# Substitutions in an antibody Fv against a RelE/ParE family toxin

A glutamate on a helix, flanked by hydrophobic side chains, was the most distinctive residue of this site. The target was a type II toxin-antitoxin system RelE/ParE family toxin from Nitrobacteraceae.

Target: MQLRYSRYVRSDLDTIWDTIAPHGVFTADAWLDKIEARFAQLLQFPYSAPIHSEIAANARALVVERWLVIYSVTSDSVDIIRVVDGARDLSRLDLPTD

Starting Fv: VH: EVQLVESGGGLVQPGGSLRLSCAASGFFINLHTIHWVRQAPGKGLEWVASIIPDDDDTSYADSVKGRFTISADTSKNTAYLQMNSLRAEDTAVYYCARERYYGRRPRMDYWGQGTLVTVSS VL: DIQMTQSPSSLSASVGDRVTITCRASQSISDNLAWYQQKPGKAPKLLIYSASILQSGVPSRFSGSRSGTDFTLTISSLQPEDFATYYCQQFDDSTGLKATFGQGTKVEIK

In silico complex, binder last:
Amino acid sequence: MQLRYSRYVRSDLDTIWDTIAPHGVFTADAWLDKIEARFAQLLQFPYSAPIHSEIAANARALVVERWLVIYSVTSDSVDIIRVVDGARDLSRLDLPTD
Amino acid sequence: EVQLVESGGGLVQPGGSLRLSCAASGFFINLHTIHWVRQAPGKGLEWVASIIPDDDDTSYADSVKGRFTISADTSKNTAYLQMNSLRAEDTAVYYCARERYYGRRPRMDYWGQGTLVTVSS
Amino acid sequence: DIQMTQSPSSLSASVGDRVTITCRASQSISDNLAWYQQKPGKAPKLLIYSASILQSGVPSRFSGSRSGTDFTLTISSLQPEDFATYYCQQFDDSTGLKATFGQGTKVEIK
Repeated sequence: MQLRYSRYVRSDLDTIWDTIAPHGVFTADAWLDKIEARFAQLLQFPYSAPIHSEIAANARALVVERWLVIYSVTSDSVDIIRVVDGARDLSRLDLPTD
Repeated sequence: EVQLVESGGGLVQPGGSLRLSCAASGFFINLHTIHWVRQAPGKGLEWVASIIPDDDDTSYADSVKGRFTISADTSKNTAYLQMNSLRAEDTAVYYCARERYYGRRPRMDYWGQGTLVTVSS
Repeated sequence: DIQMTQSPSSLSASVGDRVTITCRASQSISDNLAWYQQKPGKAPKLLIYSASILQSGVPSRFSGSRSGTDFTLTISSLQPEDFATYYCQQFDDSTGLKATFGQGTKVEIK
């Protein structure tokens, strides 16, 4: 079981960092580390977060404080699709075509 | 806790090969840049190669191009440096280091302890 | 490619001294410069990044500054644990994958 990231995740994490960094660079780094640590939980427990078929078929969403980790599970991977503010309108979220 | 552990160093004859490993824990290497940096005895630091594992983007110093290959296995959270056609001037301690990808402020914030490569007849 | 010229190559100083180390880039690198400390037999340790930002856990006696392509590391009051070799290092912002180190400055006890 391996971890994969969509092409949106790097930009998503940068956006989160940019949102927090005016309040402190150390705080921004710590939150990104916490989010990444939750990916380890998903590798151990891939089906632990509820299905959100309104986002995409077989999509799941893990809540991390105010952020949402949108992911899916294949036979050999946990695919992190998006990491977004939980208040965002998820119906307008761009998703990877692959 | 973030850690990087190098292994695979040793004594090798000129023209020989070695493969170094950089095992990461406490973070996923996928989106970060992993660097190899070497230091010959009594000399300064020299950047050797880098990779962003998920992008398979690589870069090499001119002194090692065509001889060294950096790679990664994200399922093992490990980066590798394959060193071929080794020369005496490749003798050094080899460090791996993480460059934090996100945050727009690049820095090599975590380093391994290093592994010694000696190229000698 | 970008070359980093670090000076001096070595210096001798006493505890309490103000120490200044300079790096010059051969062309503009914006603020993409880091400073590292290395003690014998140990891996380098990050001190400063983005020219002037202190890494977490680094004492406030360390500071960095930039003027054009000239970068300065200052230790305001040298302590016994600061006797080490210091390196500047730039990142190539065109790819984000290349790095270049200065040749180092050894700070020795007088």

Every structure and binding outcome here was computed, and none was measured. Numbering is sequential along each chain.

At the start, VH CDR-H1 lay over that glutamate, target Glu36, and its hydrophobic neighbours. CDR-H3 faced several target aspartates, while VL touched target Phe26. Each design was made from and compared with the parent sequence, meaning the best one so far.

## VH Y101T+Y102V

The Y101T+Y102V design was predicted to bind more tightly than the starting Fv. VH Thr101 still rested against target Arg10 but lacked the tyrosine's hydrogen bond. VH Val102 kept the contacts with target Leu13, Asp14 and Leu32, giving up a hydrogen bond to Glu36. Compact side chains may have fitted better, though the contacts alone did not explain the gain. Both substitutions were kept.

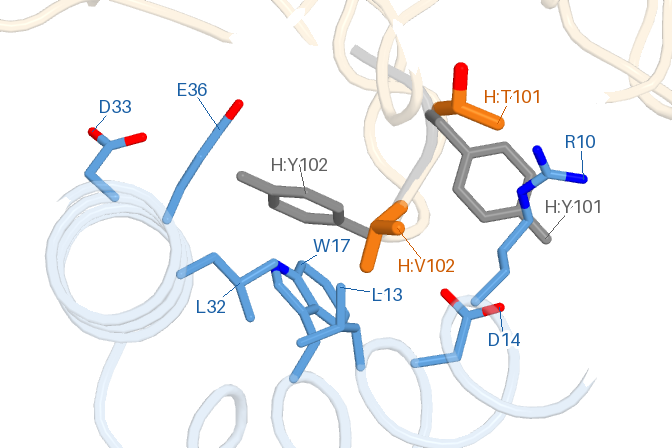
VH Y101T+Y102V near target Arg10, Leu13 and Leu32, with old side chains gray, new ones orange and target residues blue. Throughout, dashed lines are the polar contacts of just the one model drawn; only those that persist from model to model count as bonds in the text.

## VH N30I+H32Y

N30I+H32Y outperformed the parent sequence in silico. VH Asn30 had touched target Tyr5, whereas isoleucine lay against Leu3 and Arg4. VH Tyr32 preserved the histidine's hydrogen bond to target Glu36 and also packed against that residue. Added packing at either position could account for the result, and the pair was carried forward.

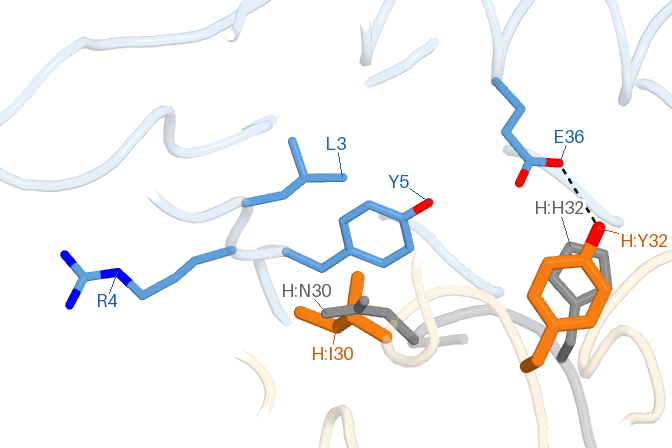
VH N30I+H32Y with target Leu3, Arg4, Tyr5 and Glu36.

## VH L31M

L31M was predicted to boost binding and joined the parent sequence. The leucine had touched target Tyr5, Glu36 and Phe39, while methionine retained only Glu36. However, VH Phe28 gained packing against target Glu36 and Phe39, and VH Val102 against target Leu32. The flexible, unbranched methionine may have let other residues settle.

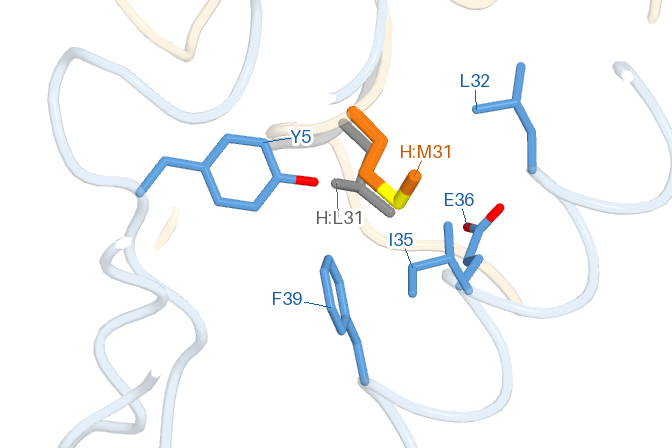
VH L31M beside target Tyr5, Glu36 and Phe39.

## VH G103L+R104D

With G103L+R104D, the Fv was predicted to bind far more weakly. VH Gly103's backbone hydrogen bond to target Asp14 disappeared, as did VH Arg104's salt bridge to target Asp18. The new aspartate still touched target Trp17, but its charge was probably unwelcome on this acidic surface. Neither substitution was kept.

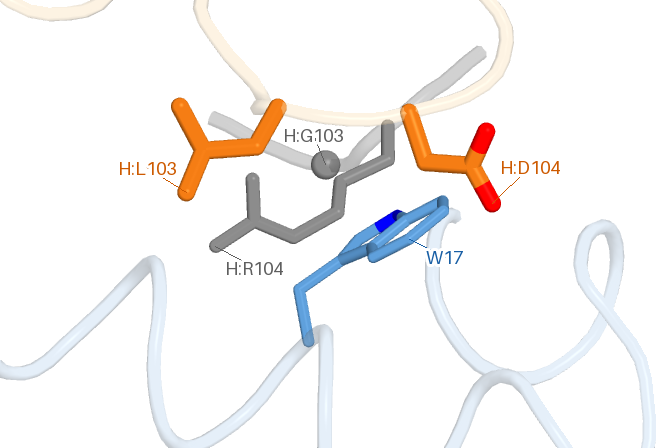
VH G103L+R104D at target Trp17, with the old binder overlaid on the new pose.

## VH F28W+T101D

F28W+T101D underperformed badly in silico and was dropped. VH Trp28 reached target Leu3, Ala40 and Leu43, but lost phenylalanine's packing against Glu36 and Phe39 and its backbone hydrogen bond to Glu36. VH Asp101 formed a salt bridge with target Arg10, which threonine had only grazed. A poorly seated indole ring may have outweighed that addition.

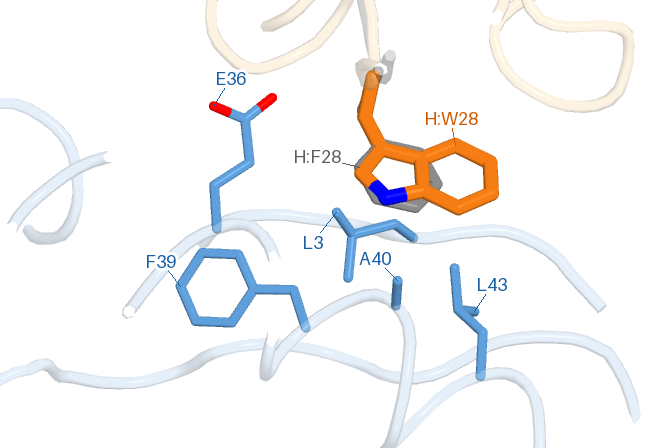
VH F28W among target Leu3, Glu36, Phe39, Ala40 and Leu43.

## VH I52T+G103F

I52T+G103F was predicted to diminish binding, so the parent sequence stayed. VH Thr52 made fuller contact with target Arg10 than isoleucine had. VH Phe103 only brushed target Asp14, where glycine had made a backbone hydrogen bond. Salt bridges from VH Arg100 to target Glu36 and from VH Arg105 to target Asp29 also went, suggesting that the loop had shifted.

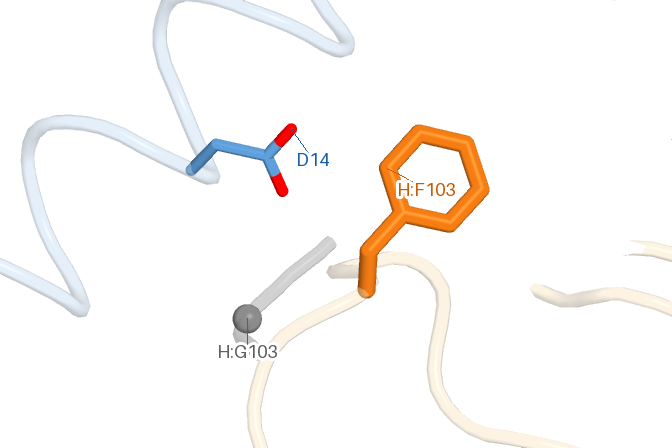
VH G103F at target Asp14, with the old binder superimposed on the new pose.

## VH Y32V

On its own, Y32V was predicted to be severely damaging and was rejected. VH Tyr32 had both packed against and hydrogen-bonded to target Glu36, whereas valine made no lasting contact. Valine was probably too short, and it had no hydroxyl to offer the carboxylate.

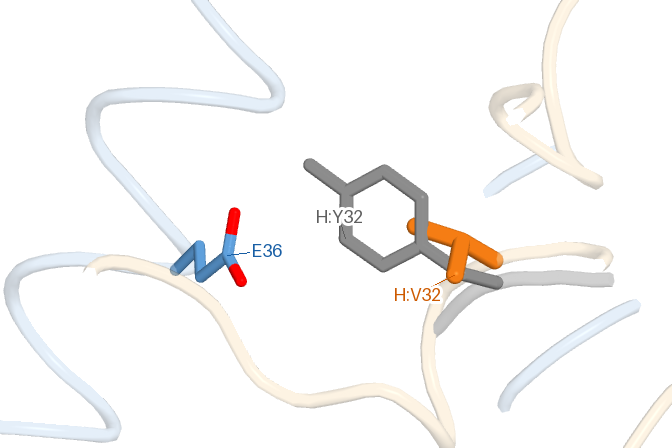
VH Y32V opposite target Glu36.

## VH R107Y

R107Y was predicted to be tolerated, performing about as well as the parent sequence, which was retained. VH Arg107's salt bridge to target Asp29 gave way to a glancing tyrosine contact. That bridge appeared dispensable, perhaps because VH Arg105 also paired with the same aspartate.

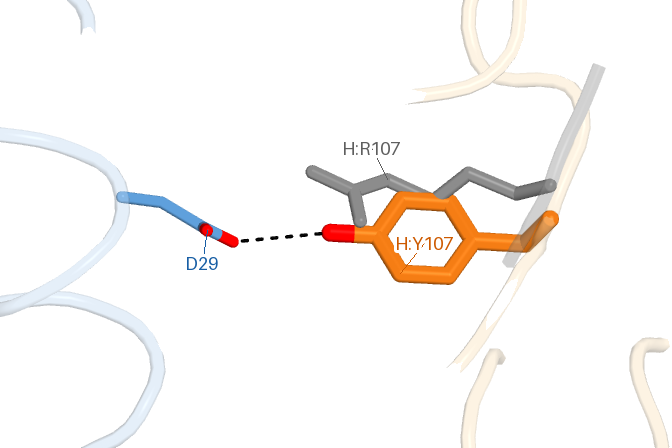
VH R107Y next to target Asp29.

## VH R100P

Predicted binding diminished sharply with R100P, which was discarded. VH Arg100 had lain against target Leu32 and formed salt bridges with Asp33 and Glu36. Proline kept none of this. Its ring may also have distorted the loop, since VH Gly103 lost its hydrogen bond to target Asp14.

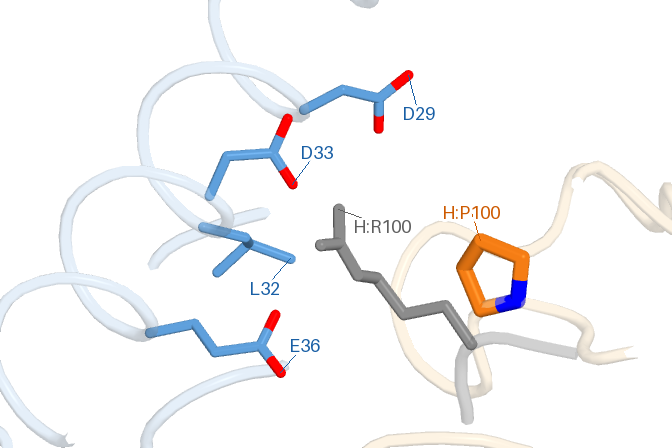
VH R100P with target Asp29, Leu32, Asp33 and Glu36.

## VH V102M

The V102M design was predicted to bind much more weakly and was set aside. Like valine, VH Met102 touched target Leu13 and Asp14, but it exchanged Leu32 for Arg10. VH Arg100 and Arg105 lost their bridges to target Glu36 and Asp29, respectively. Hydrophobicity alone was apparently insufficient, and shape probably mattered.

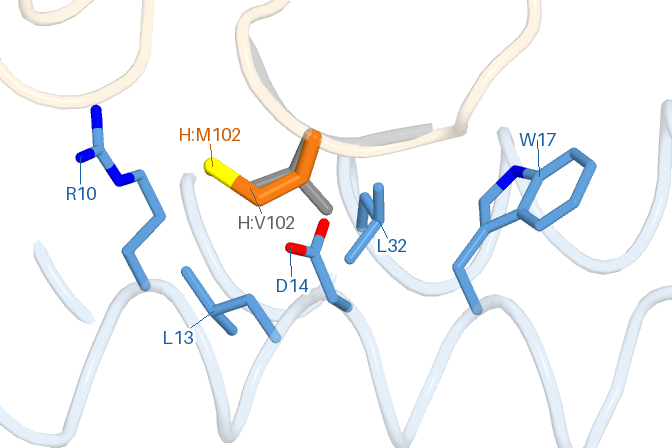
VH V102M near target Arg10, Leu13, Asp14 and Leu32.

## VH I52V+V102P

I52V+V102P underperformed by a wide margin in silico and was not kept. VH position 52 only skimmed target Arg10 with either side chain. VH Pro102 touched target Trp17 and Leu32 but lost valine's contacts with Leu13 and Asp14, and VH Asp55 lost its salt bridge to target Arg10. Proline's backbone constraint seemed the likelier cause, although it was not tested alone.

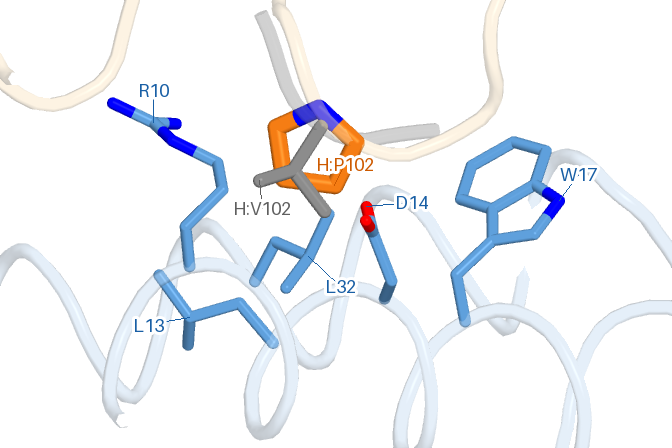
VH V102P among target Leu13, Asp14, Trp17 and Leu32.

## VH D55E+R100Y

Together, D55E+R100Y were predicted to be highly damaging, and both were dropped. VH Glu55 preserved the salt bridge to target Arg10. VH Tyr100 scarcely reached target Asp33 and lost arginine's packing and salt bridges. VH Phe28 also came away from target Glu36 and Phe39. As with R100P, removing a positive charge from this acidic patch was a plausible cause.

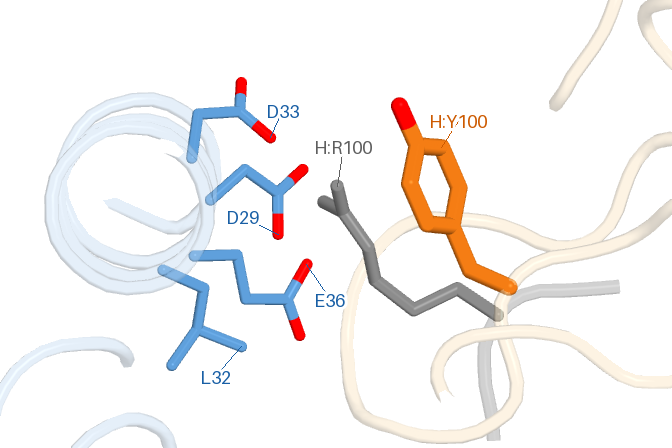
VH R100Y facing target Asp29, Leu32, Asp33 and Glu36.

## VH R100M+G103W

R100M+G103W heavily underperformed in silico, leaving the parent sequence unchanged. VH Arg100 had paired with target Asp33 and Glu36, and VH Gly103 had hydrogen-bonded to target Asp14. The new complex could not be modelled reliably, so its contacts offered no explanation.

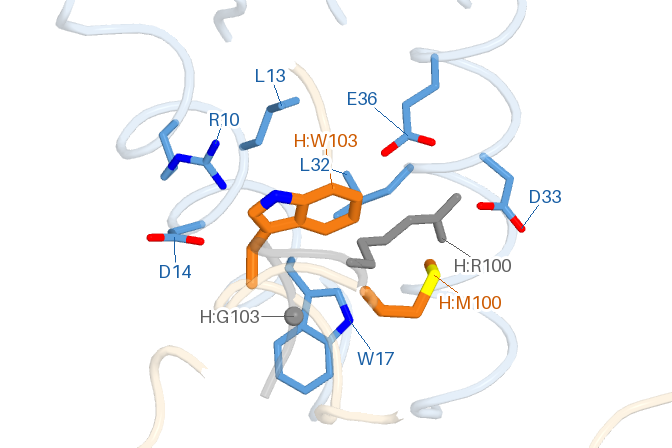
VH R100M+G103W with target Asp14, Trp17, Asp33 and Glu36.

## VH F27H+F28V

Much weaker binding was predicted for F27H+F28V, which was rejected. VH His27 lost a marginal contact with target Glu36. VH Val28 touched target Leu3 and Tyr5, but no longer Glu36, Phe39, Ala40 or Leu43. Valine was probably too small to span the patch that phenylalanine had covered.

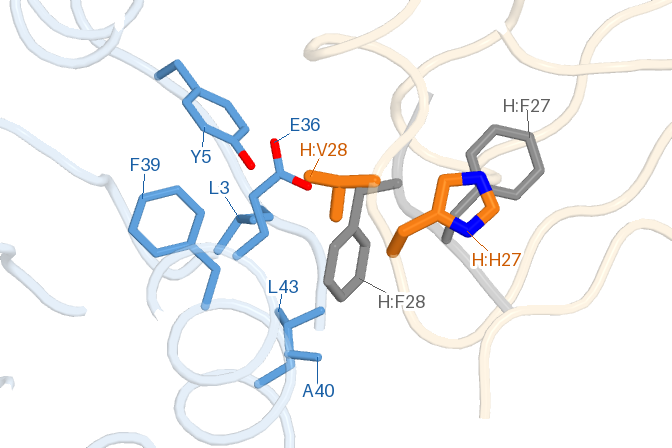
VH F27H+F28V near target Leu3, Tyr5, Glu36 and Phe39.

## VH F27N+I30F

F27N+I30F was predicted to be advantageous and was kept. VH position 27 remained at the fringe of target Glu36. VH Ile30 had touched target Arg4 and Tyr5, whereas phenylalanine covered Tyr5, Val9 and Arg10, with a backbone hydrogen bond to Arg10. VH Pro53 also gained a backbone hydrogen bond to that arginine, and VH Met31 reached target Leu13.

These gains may have offset the lost links from VH Arg100 to target Glu36 and from VH Gly103 to target Asp14. Neither substitution was tested separately.

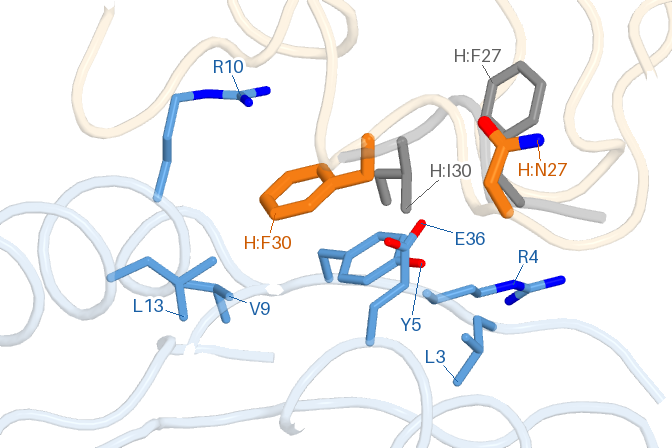
VH F27N+I30F with target Tyr5, Val9, Arg10 and Glu36.

## The resulting Fv and the target's preferences

The best design carried VH F27N+N30F+L31M+H32Y+Y101T+Y102V. It was predicted to bind far more tightly than the starting Fv, with a confidently modelled interface.

Final Fv: VH: EVQLVESGGGLVQPGGSLRLSCAASGNFIFMYTIHWVRQAPGKGLEWVASIIPDDDDTSYADSVKGRFTISADTSKNTAYLQMNSLRAEDTAVYYCARERTVGRRPRMDYWGQGTLVTVSS VL: DIQMTQSPSSLSASVGDRVTITCRASQSISDNLAWYQQKPGKAPKLLIYSASILQSGVPSRFSGSRSGTDFTLTISSLQPEDFATYYCQQFDDSTGLKATFGQGTKVEIK

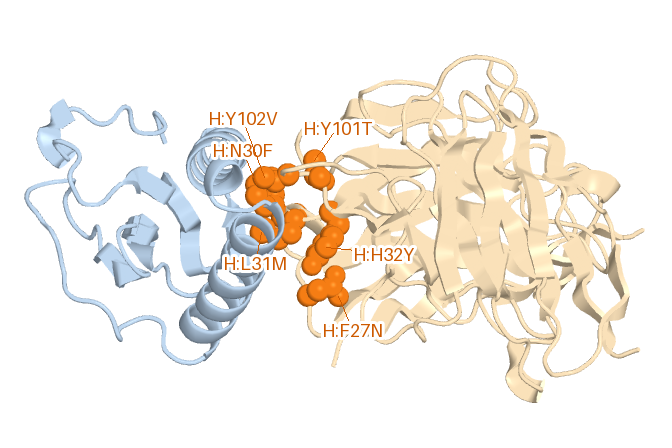
The whole final complex, with the target pale blue, the binder pale orange and side chains that differ from the start as orange spheres.

In CDR-H1, the predictions favored aromatic residues: VH Phe28 on the hydrophobic patch around target Phe39, VH Phe30 across target Tyr5, Val9 and Arg10, and VH Tyr32 hydrogen-bonded to target Glu36. Methionine was preferred to leucine at VH position 31.

In CDR-H3, they favored compact VH Val102 against target Leu13 and Leu32, and positively charged VH Arg100 beside target Asp33. The charge on VH Arg107 mattered less.

The predictions most directly disfavored valine at VH position 32, proline at 100 and methionine at 102. Paired substitutions also argued, less conclusively, against resizing VH Phe28, putting bulk in place of VH Gly103, or making VH position 104 acidic.